The target is a helix-turn-helix transcriptional regulator from Bacteroidota.

Target sequence: MKPPFLRRLLYFRRTLTRRLSQNGLTFRDLVKRIQEEVSKDLLKNSARSVAEIAFETGFSEQSAFSRAFKNWTNQSPLEFRKIR

Starting nanobody, numbered sequentially along the chain: QVQLQESGGGLVQAGGSLRLSCAASGSSIRLYLVGWYRQAPGKQREFVAISFGDEAEYAGSVKGRFTISRDNAKNTVYLQMNSLEPEDTAVYYCNVQLLNLEYWGQGTQVTVSA

Predicted complex (target, then binder):
């Protein structure tokens, strides 16, 4: 049985974690940086709702996404979208 | 939202080569996990190759013959297929994934004759 596509990400997780640890970073740190960058792009360059962006970036609830985004940027998602 | 368009498929004799392209539009795919999958008639879609950053992973049946690469300036993913065998005959699909975002192309036919 071939593994699902998503399980291939776990293979890269171990390899990336090993490489990142040499610079004091974890795979979770990398994922958070990606989540932040994707969230900013979707907020600025799409009409997607904050709830849609939360789901697409891996959050089960909009409130969790909004808290994380504020921690990353010191702005709520809606504040970030408006300032541009 | 990313749209993917594969090209470069066709008919080739065994032992030959083809280069598939997957042009992405809508958003940059630079940070995406990119990949190629294939489906032969009557079979399930199977993994061929994936890449993230400068890392790549291949199915055992294609390792050493196929190479995945990308050109971020052209927002395009490639699959170089060498030493093709009749068993490589399939529709090849481009896929990109990042977090919970996932997009598929419509596929390009590769046919390898004996």
């Amino acid at each position: 049985m071939k593994p699902p596509f998503l399980r291939r990400l776990l293979y890269f997780r171990r390899t990336l974690t090993r490489r990142l640890s040499q610079n004091g970073l974890t795979f979770r740190d990398l994922v958070k940086r990606i989540q932040e960058e994707v969230s900013k792009d979707l907020l600025k360059n799409s009409a997607r709702s904050v709830a849609e962006i939360a789901f697409e970036t891996g959050f089960s609830e909009q409130s969790a996404f909004s808290r994380a985004f504020k921690n990353w940027t010191n702005q709520s998602p809606l504040e970030f979208r408006k300032i541009r | 939202q990313v749209q993917l368009q594969e090209s470069g498929g066709g008919l080739v004799q065994a032992g030959g080569s083809l280069r598939l392209s997957c042009a992405a539009s809508g958003s940059s795919i630079r940070l995406y996990l990119v990949g190629w999958y294939r489906q032969a008639p009557g079979k399930q879609r199977e993994f061929v190759a994936i890449s993230f950053g400068d890392e790549a992973e291949y199915a055992g049946s294609v390792k050493g013959r196929f190479t995945i690469s990308r050109d971020n300036a052209k927002n395009t993913v490639y699959l170089q297929m060498n030493s093709l065998e009749p068993e490589d005959t399939a529709v090849y699909y481009c896929n990109v994934q990042l977090l919970n975002l996932e997009y598929w192309g419509q596929g390009t036919q590769v046919t390898v004759s004996a």

All structures and changes in binding described here are computed predictions, with nothing measured at the bench.

## Candidate 1: L33I+E55L+N100T

In the starting binder, L33 in CDR1 rests on target F5 and L9. E55 in CDR2 lies against target F12 and T15 and forms a salt bridge with R19, while N100 in CDR3 hydrogen-bonds to the target backbone at F55 and E56. The triple mutant is a better predicted binder and becomes the running best.

I33 now also reaches target R8, L55 trades the salt bridge for contact with target L16, and T100 adds a hydrogen bond to the backbone of target E56. Elsewhere, binder F47 meets target Y11 and binder L98 leaves target I34. Leucine plausibly suits the nonpolar patch around target F12, but no single mutation can take the credit.

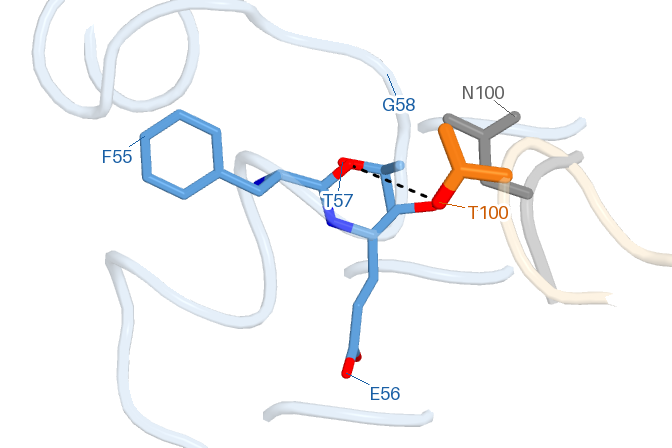
N100T beside target F55, E56, T57 and G58, with the old side chain in gray, the new one in orange and target residues in blue. Each close-up shows one of several predicted models, with close polar atoms joined by dashes; the text follows the consensus of the predictions, so the two can differ.

## Candidate 2: L55F

Binder L55, which touches target F12, T15 and L16, becomes phenylalanine. The candidate ranks far lower and is dropped. It has no reliable modelled position on the target. Both residues are hydrophobic, so the likely trouble is fitting a larger, rigid ring against this helix.

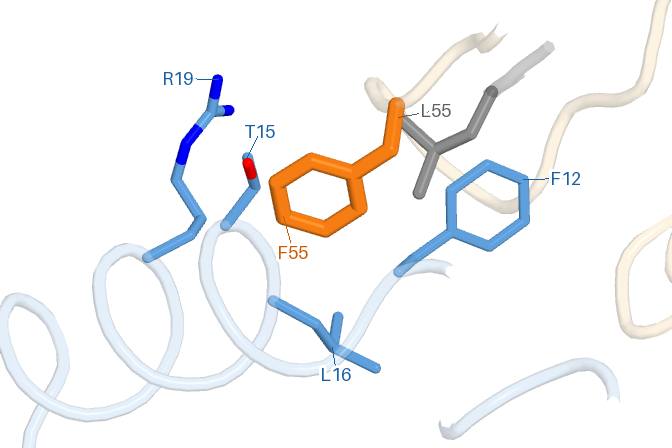
L55F with target F12, T15, L16 and R19.

## Candidate 3: F52V+D54E+A56I

These mutations all fall in CDR2, where F52 contacts target L9 and F12, D54 pairs with target R19, and A56 grazes target F12. The result is a much poorer predicted binder, and candidate 1 stays the running best. No trustworthy complex emerges. Losing the ring, lengthening the acid or adding bulk at position 56 could each contribute.

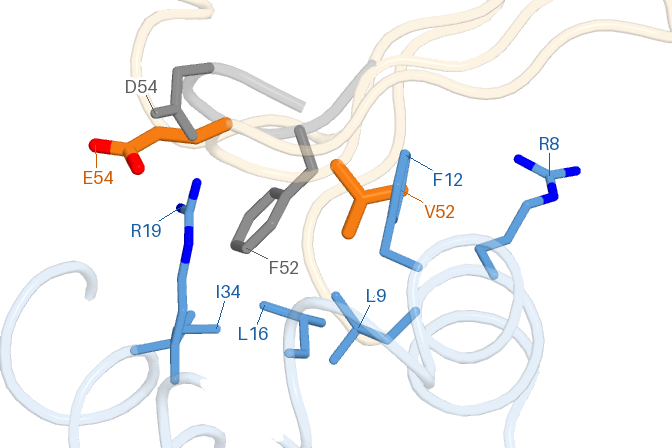
F52V and D54E laid onto the earlier design's pose, near target L9, F12, L16 and R19.

## Candidate 4: L99Y

L99 in the binder's CDR3 nestles among target F5, I34, Q35, V38 and T57. With tyrosine there, the design ranks far lower and is set aside. Its placement is uncertain, but a long aromatic side chain with a hydroxyl tip probably fits this mostly nonpolar hollow badly.

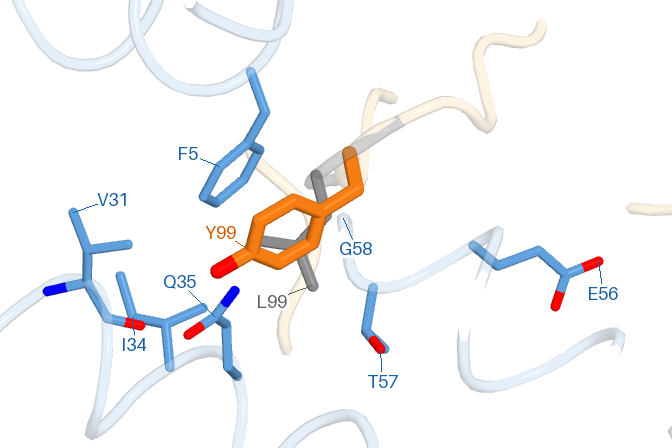
L99Y among target F5, V31, I34, Q35 and T57.

## Candidate 5: F52V

F52V now comes alone, removing the binder ring that lies on target L9 and F12. Predicted binding is much poorer, and the mutation is not kept. The complex cannot be modelled with confidence, perhaps because valine is too short to cover those residues. This mutation could by itself account for candidate 3, which leaves the effects of D54E and A56I unknown.

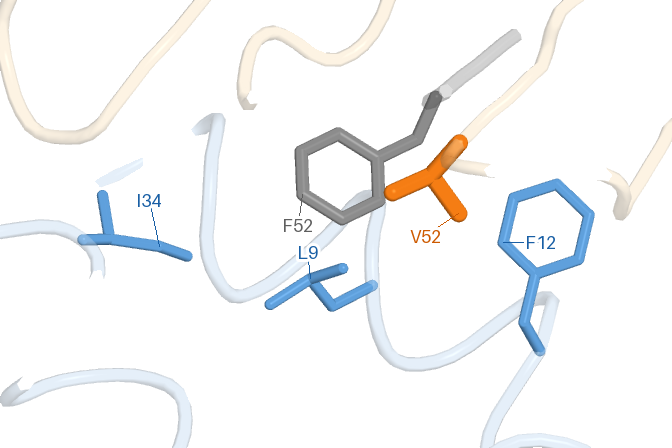
F52V with target L9, F12 and I34.

## Candidate 6: I50E

Glutamate replaces I50, a CDR2 residue in contact with target R8, Y11 and F12. The candidate ranks far below the running best, which stands. No dependable arrangement is predicted. Although target R8 offers a positive charge nearby, burying an acid against the aromatic rings probably costs more than such a pairing could return.

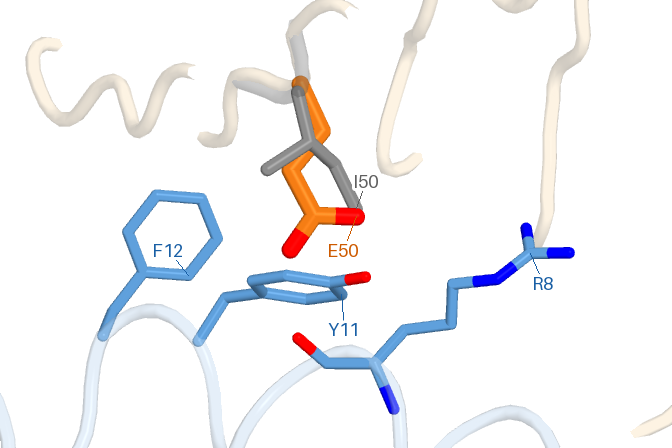
I50E laid onto the earlier design's pose, beside target R8, Y11 and F12.

## Candidate 7: L31Q+A56R+E57M

L31 in CDR1 leans on target E37. In CDR2, A56 only brushes target F12, while E57 lies against target Y11 and F12. Mutating them together gives a far poorer predicted binder, so none is carried forward. The new contacts are unresolved. Arginine may crowd the aromatic patch, or glutamine may pack less well than leucine, but the causes cannot be separated.

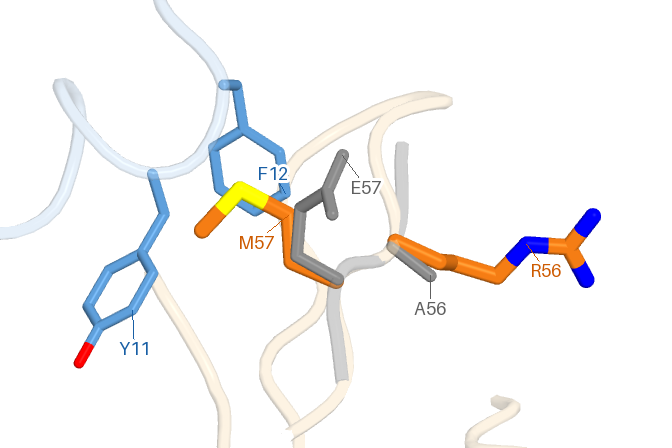
E57M and A56R laid onto the earlier design's pose, next to target Y11 and F12.

## Candidate 8: L31Y+I33S+E57K

Binder L31, on target E37, and binder E57, on target Y11 and F12, change along with I33, which covers target F5, R8 and L9. This combination ranks far lower and is discarded. It settles into no convincing position. Serine would remove much of the nonpolar contact at position 33, though the bulkier tyrosine or the charge reversal could matter as much.

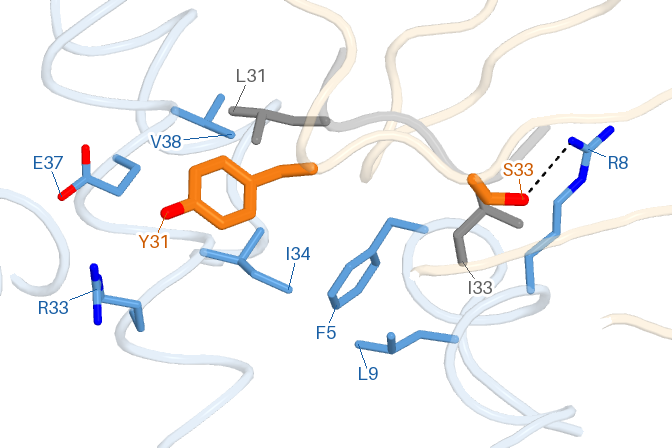
I33S and L31Y with target F5, R8, L9, I34, E37 and V38.

## Candidate 9: S51T

S51 in CDR2 makes only glancing contact with target F12. Threonine leaves the ranking about the same, and candidate 1 remains the running best. T51 likewise just skims that ring, so its extra methyl group seems to add little to the interface.

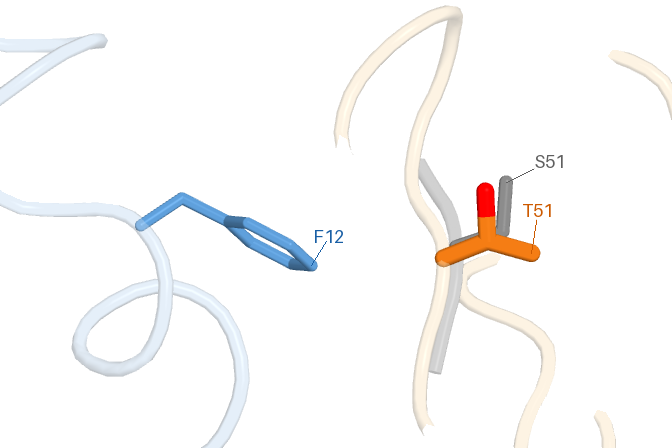
S51T near target F12.

## Candidate 10: L31M+L55V+N95E

Each binder loop takes a mutation. L31 touches target E37, L55 sits on target F12, T15 and L16, and N95 in CDR3 hydrogen-bonds to target R8. The design is a much poorer predicted binder and goes no further. Its geometry is too uncertain to read. Valine may lack leucine's reach along the helix, and glutamate may not fit where asparagine does, but neither is tested apart from the other mutations.

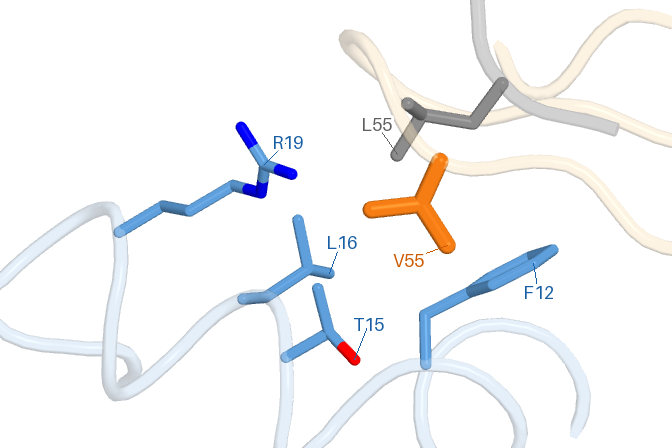
L55V with target F12, T15, L16 and R19.

## Candidate 11: I50K+T100V+L101E

Binder I50 contacts target R8, Y11 and F12. In CDR3, T100 hydrogen-bonds to the backbone of target F55 and E56, and L101 rests against target E56. The candidate ranks far lower, leaving the running best unchanged.

No reliable pose is available to explain this. Lysine would put a positive charge near target R8, glutamate a negative one near target E56, and valine lacks threonine's hydroxyl. Any of these could be responsible, although the result agrees with I50E in suggesting that position 50 tolerates charge poorly.

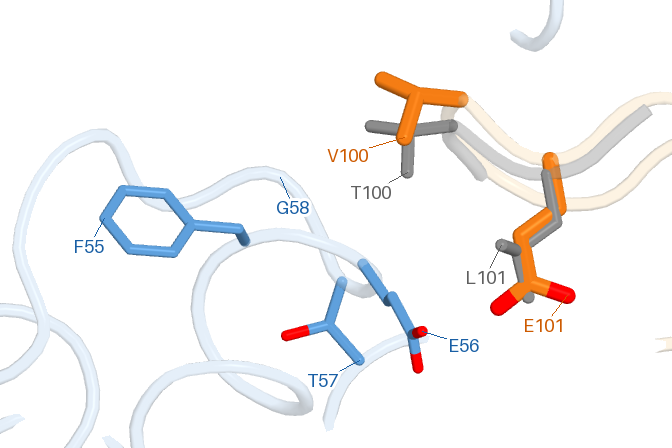
T100V and L101E laid onto the earlier design's pose, along target F55, E56, T57 and G58.

## Candidate 12: G53R

G53 in CDR2 has no side chain and no consistent contact with the target. Arginine here makes a far better predicted binder, which takes over as the running best.

R53 forms a salt bridge with target E37. Binder R30, previously paired with that glutamate, switches to target D41, and binder L31 gains contact with D41 too. The gain probably comes from giving each of these acids, a helical turn apart, its own positive partner without sacrificing an existing side chain.

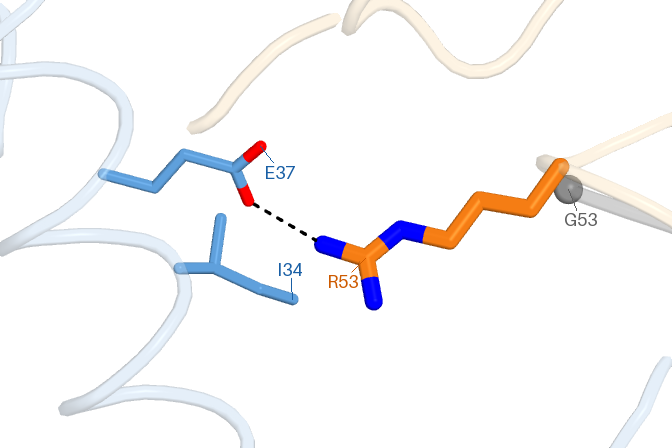
G53R with target I34 and E37.

## Candidate 13: L99V

Valine shortens binder L99, the residue seated among target F5, I34, Q35, V38 and T57. The design ranks far below candidate 12, so leucine stays. V99 touches target M1, E56 and T57, having lost F5 and the helix carrying I34, Q35 and V38. A shorter side chain that branches close to the backbone apparently cannot fill the hollow.

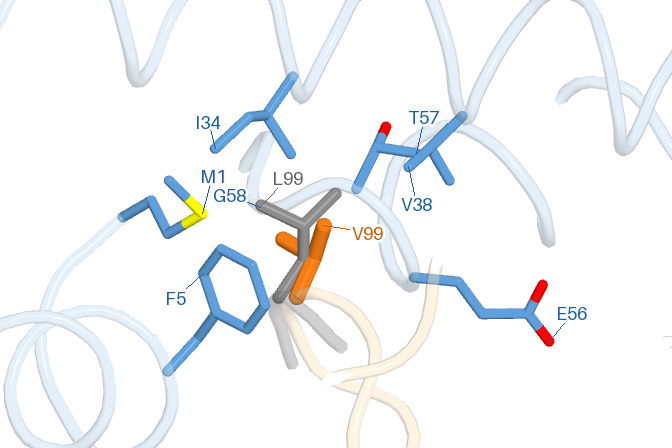
L99V with target M1, F5, I34, V38, E56 and T57.

## Candidate 14: L98H

The neighbouring CDR3 residue, L98, lies on target F5 and V38. Histidine in its place yields a poorer predicted binder and is not adopted. H98 keeps target V38 but loses F5, suggesting that a polar ring covers this hydrophobic surface less well. The penalty is smaller than those seen at position 99.

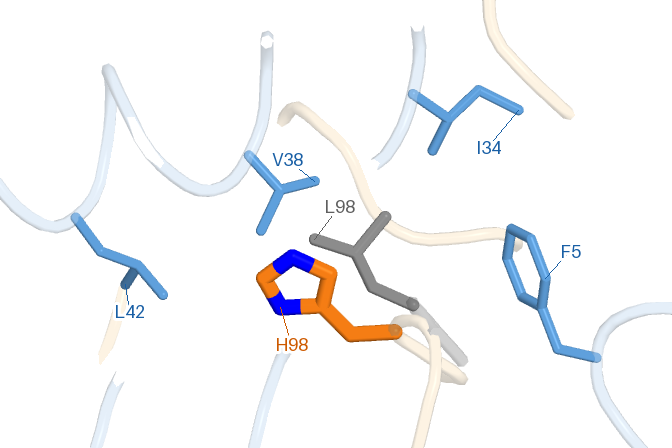
L98H with target F5, I34, V38 and L42.

## Candidate 15: Q97M

Q97 in CDR3 lies against target P4, F5 and R8, and hydrogen-bonds to that arginine. The methionine variant ranks higher and is the new running best.

M97 keeps the same neighbours without the hydrogen bond, and binder Y37 also loses its bond to target R8. A flexible nonpolar side chain may suit the proline and phenylalanine well enough to outweigh both losses, though no new contact explains the gain.

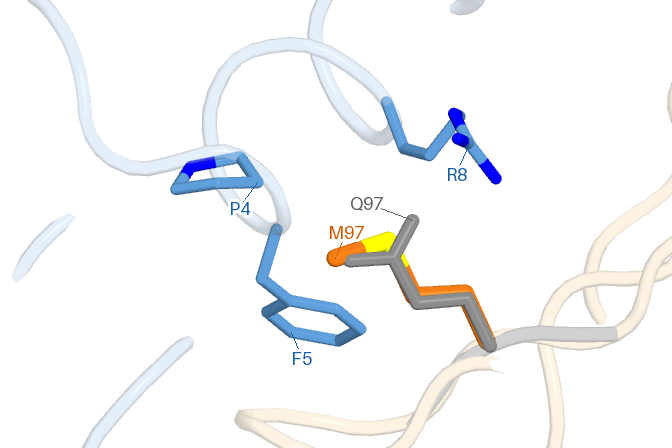
Q97M with target P4, F5 and R8.

## Candidate 16: L99P

Proline replaces binder L99, which still contacts target F5, I34, Q35, V38 and T57. Predicted binding is far poorer, and the running best holds.

Of those partners, P99 retains only F5. Binder L98 loses target F5, and binder T100 gives up its packing and a hydrogen bond with target E56 while meeting G58. New hydrogen bonds from the binder's G26 backbone to target R48 and from binder Y37 to target R8 do not compensate. Proline probably both vacates the hollow and reshapes the loop.

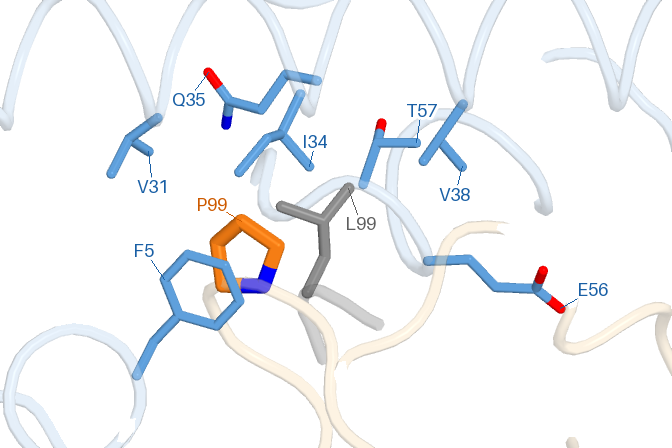
L99P with target F5, I34, Q35, V38, E56 and T57.

## The overall best and what the predictions favor

Candidate 15 is the overall best, carrying L33I+G53R+E55L+Q97M+N100T. It ranks far higher than the starting design, and its interface is predicted with confidence.

Final sequence: QVQLQESGGGLVQAGGSLRLSCAASGSSIRLYIVGWYRQAPGKQREFVAISFRDLAEYAGSVKGRFTISRDNAKNTVYLQMNSLEPEDTAVYYCNVMLLTLEYWGQGTQVTVSA

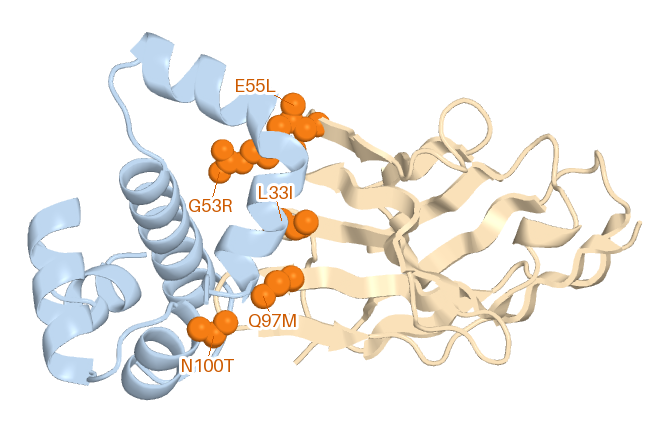
The whole final complex, with the target in pale blue, the binder in pale orange and side chains that differ from the start as orange spheres.

The predictions favor closely fitted hydrophobic side chains across the target's helices. The clearest case is leucine at binder position 99, facing target F5, I34 and V38, where tyrosine, valine and proline all fare far worse. Beside it, leucine is preferred to histidine at 98, and methionine to glutamine at 97. Around target F12, single mutations support keeping nonpolar I50, aromatic F52 and leucine rather than phenylalanine at 55.

Around this core, the predictions favor complementary polar groups, above all binder R53 against target E37, with binder R30 on target D41. The final model also pairs binder D54 with target R19, and binder N95 and E102 with target R8, though none is tested alone. Binder I33 on target F5 and L9, and binder T100 along the backbone of target E56, are supported only as part of a combination.

The changes to avoid are charge at binder position 50, a shortened side chain at 52 or 99, aromatic bulk at 55 or 99, and proline at 99. In these predictions, a side chain in the core needs a suitable size and shape as well as a nonpolar surface.